# Minibinder designs against thioredoxin-dependent peroxiredoxin

Target, thioredoxin-dependent peroxiredoxin: MVEVGKKAPDFVLPDADGRQVSLSDFLGKNVVLYFYPKDNTPGCTKEAVAFRDSIKTIEDKNAVVIGISLDDEASHRKFIEKYSLPFVLLSDKEAKVSTEYGVYKEKNMYGKKKMGIERSTFIIDSKGIVRKIFRKVKVDGHVDQVLKALDEIKEGV

Starting minibinder: NRNRLYYAYMFRLGALMRKQRVPEGRRKRYRDEYVRLFRRYEAGKITRAELEREARRILRRVQ

However plausible, the structures and binding effects described here are predictions, not measurements.

## Both binder helices and their target contacts

The first design makes the binder edit Arg18His, for a large predicted gain. On helix 1, Arg18 forms a salt bridge with target Asp53 but also lies against target Arg52, another positive charge. The shorter, mostly neutral histidine gives up the salt bridge and hydrogen-bonds to Arg52, so the benefit probably comes from turning a repulsion into a favorable contact. Binder Glu24 and Arg27 also pick up contacts with target Lys82. This becomes the working design.

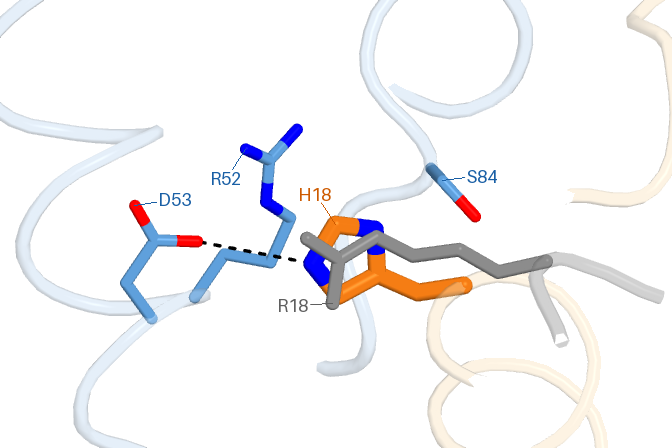
Arg18His, with the old side chain in gray, the new one in orange, and target Arg52, Asp53 and Ser84 in blue. Only one of the repeated predictions is pictured each time, with dashes for its possible hydrogen bonds; some don't hold up in repeat predictions, and the text doesn't count them.

Arg2Glu/Phe11Leu leaves predicted binding about level. Binder position 2 only grazes target Arg19, whichever charge it carries. Binder Phe11 rests against target Val64, Phe87 and Val88, whereas leucine reaches only Phe87, which suggests that broad hydrophobic coverage from this position is dispensable. Neither edit is kept.

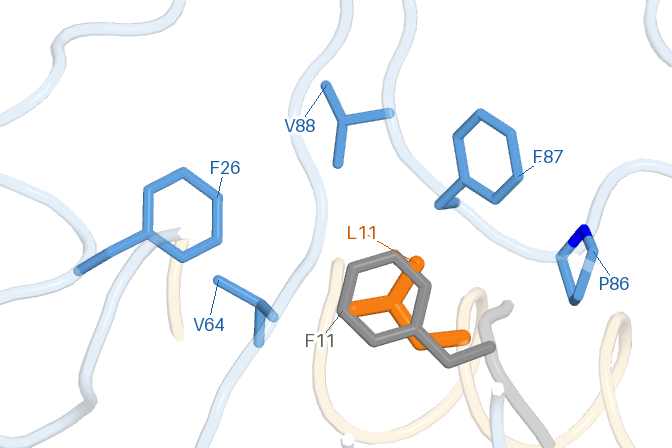
Phe11Leu beside target Phe26, Val64, Pro86, Phe87 and Val88.

Arg31Met/Glu42Pro comes out far behind in the prediction, and the binder cannot be placed reliably on the target. Each edit removes a salt bridge from helix 2: binder Arg31 pairs with target Asp17, and binder Glu42 with target Arg19. Proline also lacks the backbone hydrogen that a helix needs and may distort it. The effects of the two edits cannot be separated, and both are dropped.

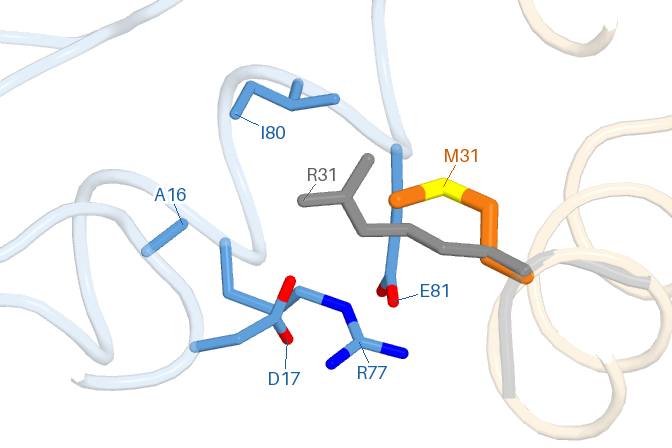
Arg31Met, overlaid on the working design's pose, near target Asp17, Arg77, Ile80 and Glu81.

Tyr7Ile/Arg27Leu is predicted to impair binding severely. Isoleucine still touches the hydrophobic patch of target Val21, Phe26 and Val88, but has neither the tyrosine's ring nor its hydrogen bond to target Asp15. Leucine lies against target Glu81 and Ser84, unable to replace the hydrogen bonds from binder Arg27 to the target backbone at Glu81 and Lys82. Either edit could be responsible, and the working design stands.

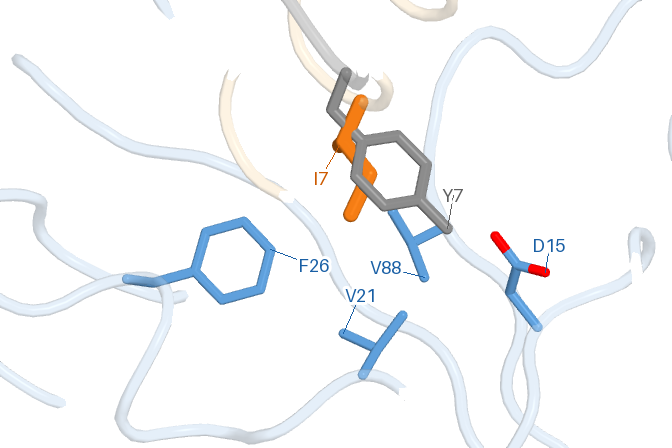
Tyr7Ile with target Asp15, Val21, Phe26 and Val88.

For Glu24Asp, the predicted effect is strongly negative. Binder Glu24 leans on target Lys82, while aspartate, with the same charge but one carbon fewer, hardly reaches it. Farther along helix 2, binder Asp32 loses its salt bridge with target Arg77. Length therefore seems to matter at position 24, even in a chemically conservative swap, and glutamate stays.

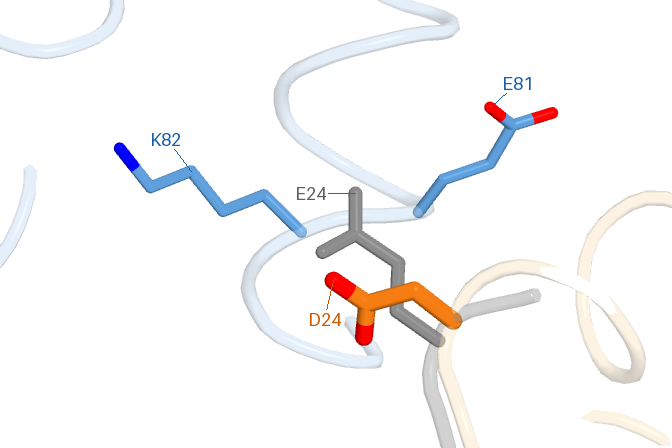
Glu24Asp next to target Glu81 and Lys82.

## The target's Phe26 patch and the surface around Asp17 and Arg77

Tyr7Val/Arg31Gln brings a large predicted loss, with no dependable model of the complex. Valine is probably too small to cover target Val21, Phe26 and Val88 as the tyrosine ring does, and it is less suited to a helix. Neutral glutamine cannot keep the salt bridge from binder Arg31 to target Asp17. Neither edit is carried forward.

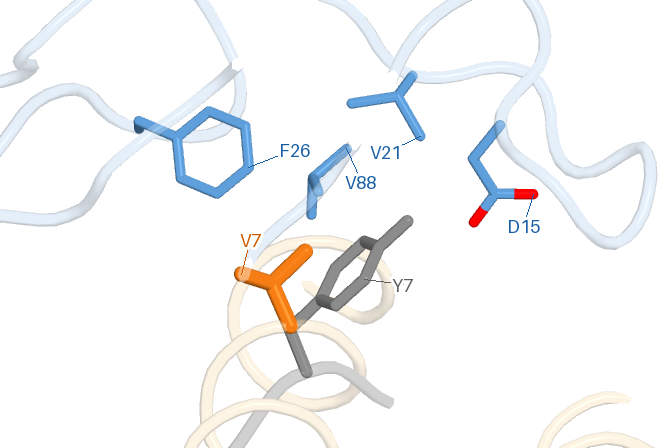
Tyr7Val alongside target Asp15, Val21, Phe26 and Val88.

Tyr7Phe/Arg31His comes out ahead in the prediction. Phenylalanine gives up the hydrogen bond to target Asp15 but keeps a ring on the hydrophobic patch and also meets target Arg19, so the tyrosine hydroxyl appears unnecessary. At binder position 31, arginine pairs with target Asp17 at the price of sitting near the positive target Arg77, whereas histidine hydrogen-bonds to both. The two edits join His18 in the working design.

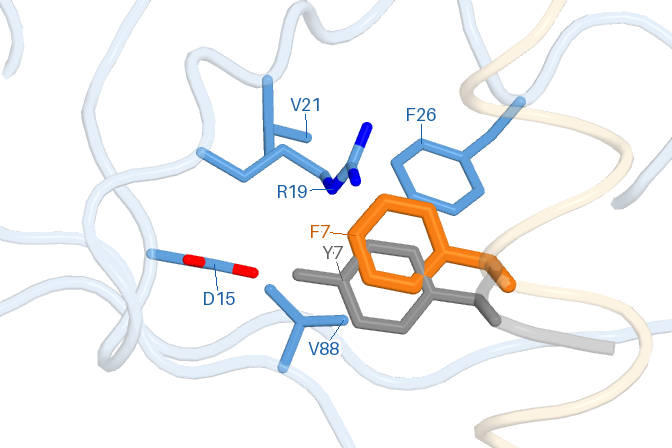
Tyr7Phe among target Asp15, Arg19, Val21, Phe26 and Val88.

The reversal His31Arg makes no appreciable difference to predicted binding. Arginine recovers its salt bridge with target Asp17 along with its closeness to the like-charged target Arg77, which now also pairs with binder Asp32. These contacts may roughly balance the histidine's hydrogen bonds. Since either residue serves here, Tyr7Phe is the likely source of the preceding gain. The working design retains His31.

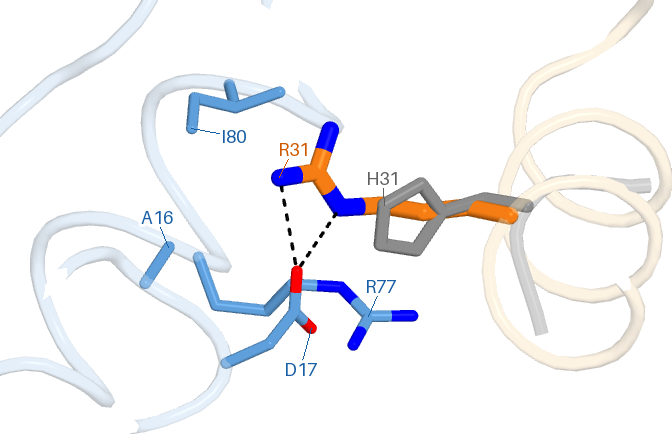
His31Arg with target Ala16, Asp17, Arg77 and Ile80.

With Arg4Met/Glu24Lys, the design falls far behind in the prediction. Methionine settles against target Phe26 and Lys29 but cannot reproduce the hydrogen bonds from binder Arg4 to the target backbone at Ser24 and Leu27. Lysine at binder position 24 removes a like-charge pairing with target Glu81, yet scarcely contacts that residue. An opposite charge presumably offers little unless the side chains meet, though either edit could account for the loss. Both are discarded.

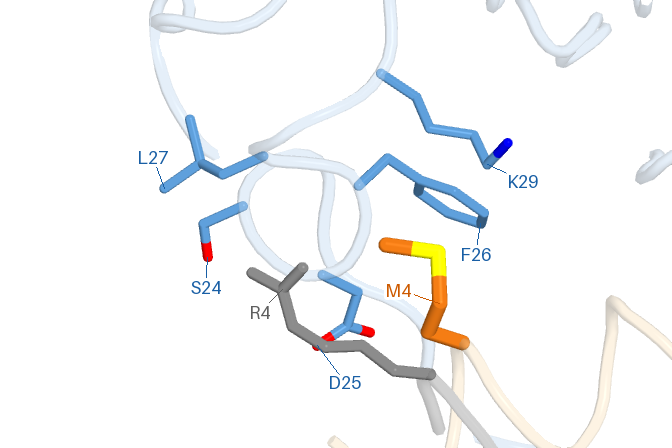
Arg4Met beside target Ser24, Asp25, Phe26, Leu27 and Lys29.

Phe11Asn/His31Phe is predicted to improve binding. Binder position 11 withdraws from target Phe26, Val64, Phe87 and Val88, and the smaller, polar asparagine touches target Pro86 instead. At binder position 31, phenylalanine trades the hydrogen bonds to target Asp17 and Arg77 for close packing against target Arg77, Ile80 and Glu81. A nonpolar ring plausibly suits the isoleucine and the carbon stems of its charged neighbors, but the gain belongs to the pair of edits. Both enter the working design.

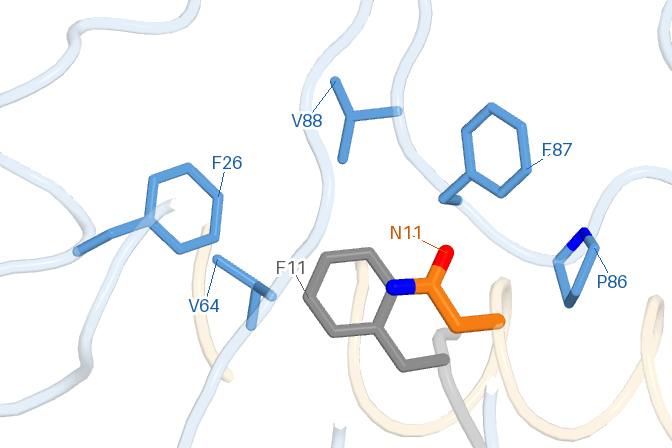
Phe11Asn near target Phe26, Val64, Pro86, Phe87 and Val88.

## The target's surface at Arg19 and Asp25, and its Ser84 loop

The predicted effect of Asn3Thr/Tyr6Asp is sharply negative, and the bound position becomes uncertain. Binder Asn3 hydrogen-bonds to target Arg19, Asp25 and the backbone of Gln20, a network that threonine is unlikely to reproduce. Binder Tyr6 hydrogen-bonds to target Asp17 and lies along target Arg19, and aspartate would replace that ring with a negative charge near Asp17. The working design is unchanged.

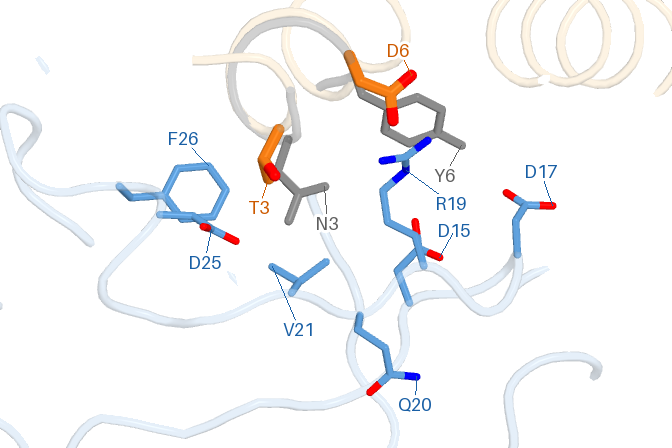
Asn3Thr/Tyr6Asp, superimposed on the working design's pose, with target Asp17, Arg19, Gln20 and Asp25.

Asn11Asp/Arg27Gln gives a large predicted loss and no trustworthy binding geometry. Aspartate puts a charge where binder Asn11 touches the nonpolar target Pro86. Glutamine is shorter than arginine and may fail to reach the target backbone at Glu81 and Lys82. As with Arg27Leu, the result hints that binder Arg27 matters, but the accompanying edit prevents a firm assignment. Neither edit is kept.

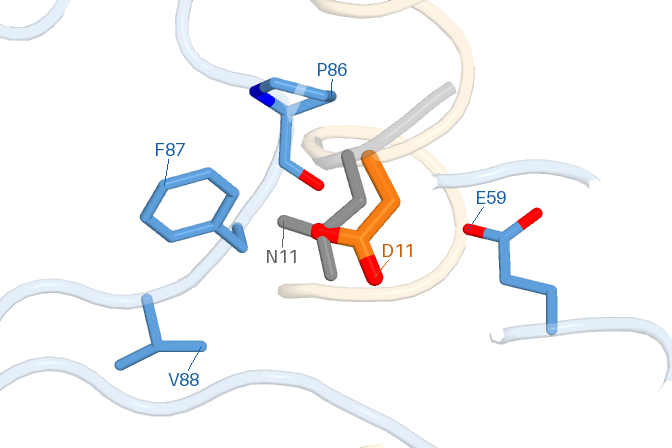
Asn11Asp, placed on the working design's pose, near target Glu59, Pro86, Phe87 and Val88.

Asn3Met/Gly14Tyr is predicted to impair binding greatly, leaving no reliable complex to inspect. Methionine lacks the amide through which binder Asn3 bonds to target Arg19 and Asp25. Binder Gly14 comes close enough to target Ser84 for a backbone hydrogen bond, and a bulky tyrosine there probably crowds the target loop. The working design keeps its asparagine and glycine.

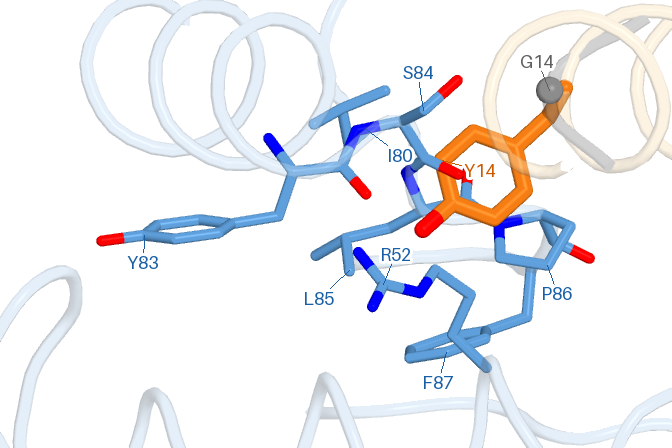
Gly14Tyr, overlaid on the working design's pose, with target Arg52, Ile80 and Tyr83 through Phe87.

Arg4Ile is roughly neutral in the prediction. Isoleucine stays in contact with target Asp25, Phe26 and Lys29. It loses the arginine's hydrogen bonds to the target backbone at Asp25 and Leu27, but also removes a positive charge beside Lys29, and these changes may cancel. This tolerance casts suspicion on Glu24Lys in the earlier Arg4Met/Glu24Lys design, although the replacement and the surrounding sequence differ. Binder Arg4 remains.

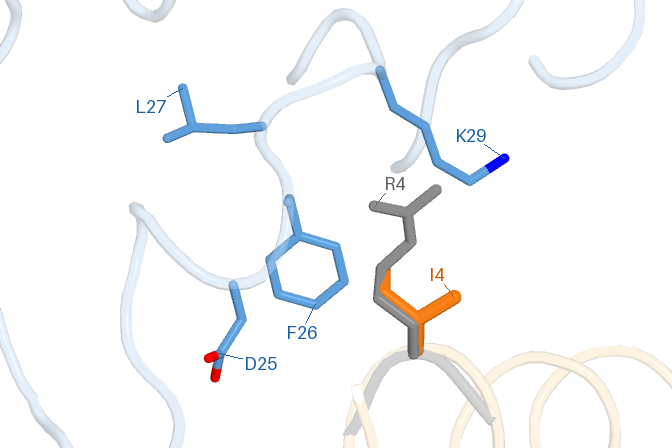
Arg4Ile next to target Asp25, Phe26, Leu27 and Lys29.

## The target's Ile80 helix, Arg52 and neighboring strands

Phe31Trp comes out behind in the prediction. The larger ring still lies against target Ile80 and Glu81 but loses the contact with target Arg77, and binder Arg4 no longer bonds to the backbone of target Asp25. Extra aromatic surface seems to fit this site less well than the compact phenyl ring, so the working design keeps Phe31.

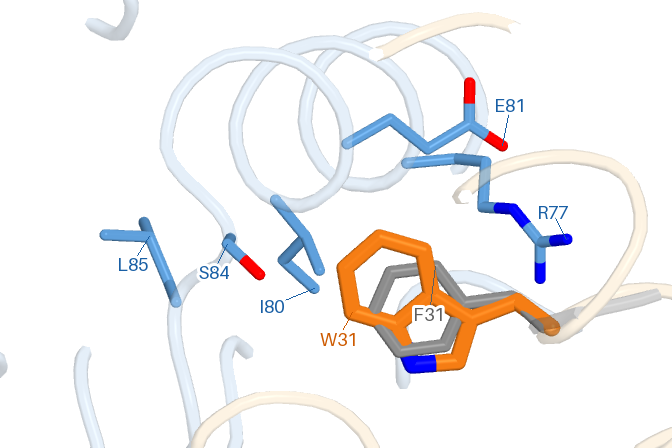
Phe31Trp with target Arg77, Ile80, Glu81, Ser84 and Leu85.

Restoring the starting residue with His18Arg causes a large predicted loss, and the binder has no well-defined placement. The edit removes the histidine that hydrogen-bonds to and rests against target Arg52, and probably reintroduces repulsion there. This agrees with the first design: in both sequence backgrounds, a single edit shows histidine to be strongly preferred. His18 stays.

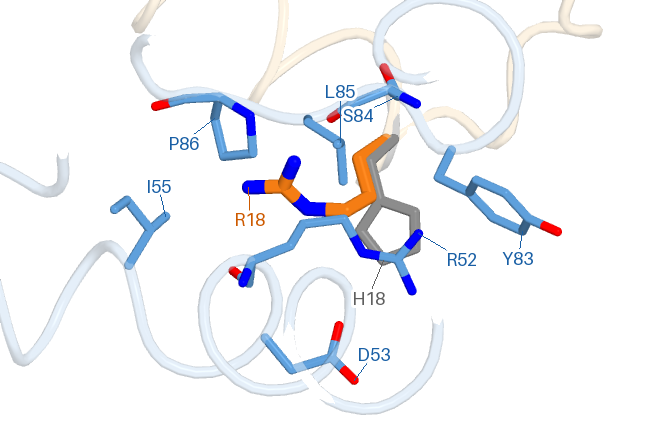
His18Arg, superimposed on the working design's pose, near target Arg52, Asp53, Ile55 and Ser84.

Phe7Gln/Phe31Val lands far behind in the prediction, without a credible bound arrangement. Glutamine puts a polar amide where binder Phe7 covers target Val21, Phe26 and Val88. Valine is probably too short to span target Arg77, Ile80 and Glu81 as binder Phe31 does. Because both rings go at once, their separate contributions are unknown. Both edits are dropped.

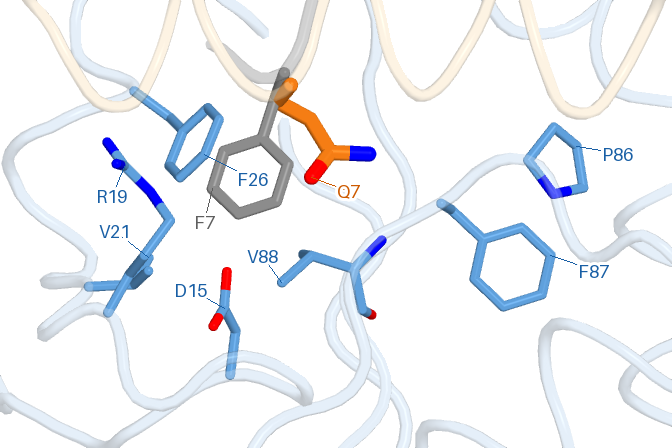
Phe7Gln among target Asp15, Arg19, Val21, Phe26 and Val88.

For Tyr6Arg/Glu24Asp, the predicted effect is strongly negative, and the binder's position is unresolved. Arginine might pair with target Asp17, the tyrosine's hydrogen-bond partner, but would also bring a positive charge near target Arg19. Aspartate probably falls short of target Lys82 again. Glu24Asp alone gives a large predicted loss in an earlier design, so this result says little about Tyr6Arg itself. Neither edit is adopted.

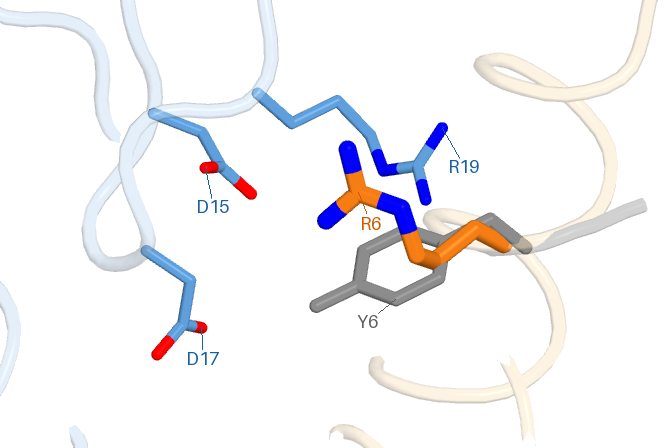
Tyr6Arg, placed on the working design's pose, with target Asp15, Asp17 and Arg19.

## The whole interface

The best design overall is the working design reached with Phe11Asn/His31Phe. It differs from the start by Tyr7Phe/Phe11Asn/Arg18His/Arg31Phe, comes out far ahead of it in the prediction, and has a confidently modelled interface.

Final minibinder: NRNRLYFAYMNRLGALMHKQRVPEGRRKRYFDEYVRLFRRYEAGKITRAELEREARRILRRVQ

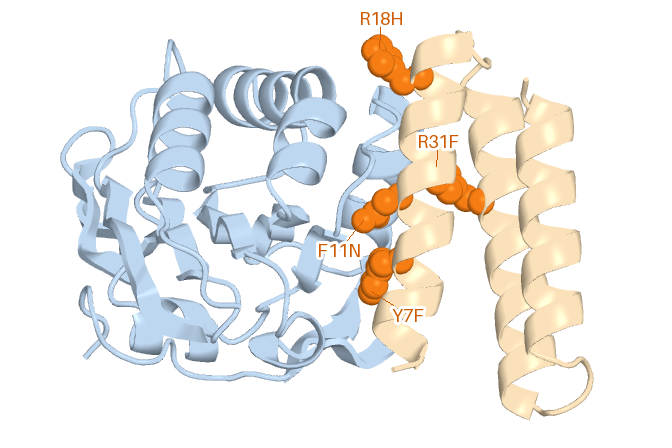
The final complex, with the target in pale blue, the binder in pale orange and the side chains that differ from the start as orange spheres.

Against this target, the predictions favor a phenylalanine on each binder helix: at position 7 over target Val21, Phe26 and Val88, and at position 31 against target Arg77, Ile80 and Glu81. The clearest preferences from single edits are histidine over arginine at binder position 18, facing target Arg52, and glutamate over aspartate at position 24, facing target Lys82.

The favored binder also keeps Asn3, Tyr6 and Glu42 around target Arg19, Arg27 on the target backbone at Glu81 and Lys82, and the small Gly14 beside target Ser84, though the evidence for these comes only from paired edits. Binder positions 2, 4 and 11 appear to allow more variety. The predictions argue against tryptophan at position 31 and, less directly, against small or polar replacements for both phenylalanines together, lysine at 24, bulk at 14 and proline within helix 2.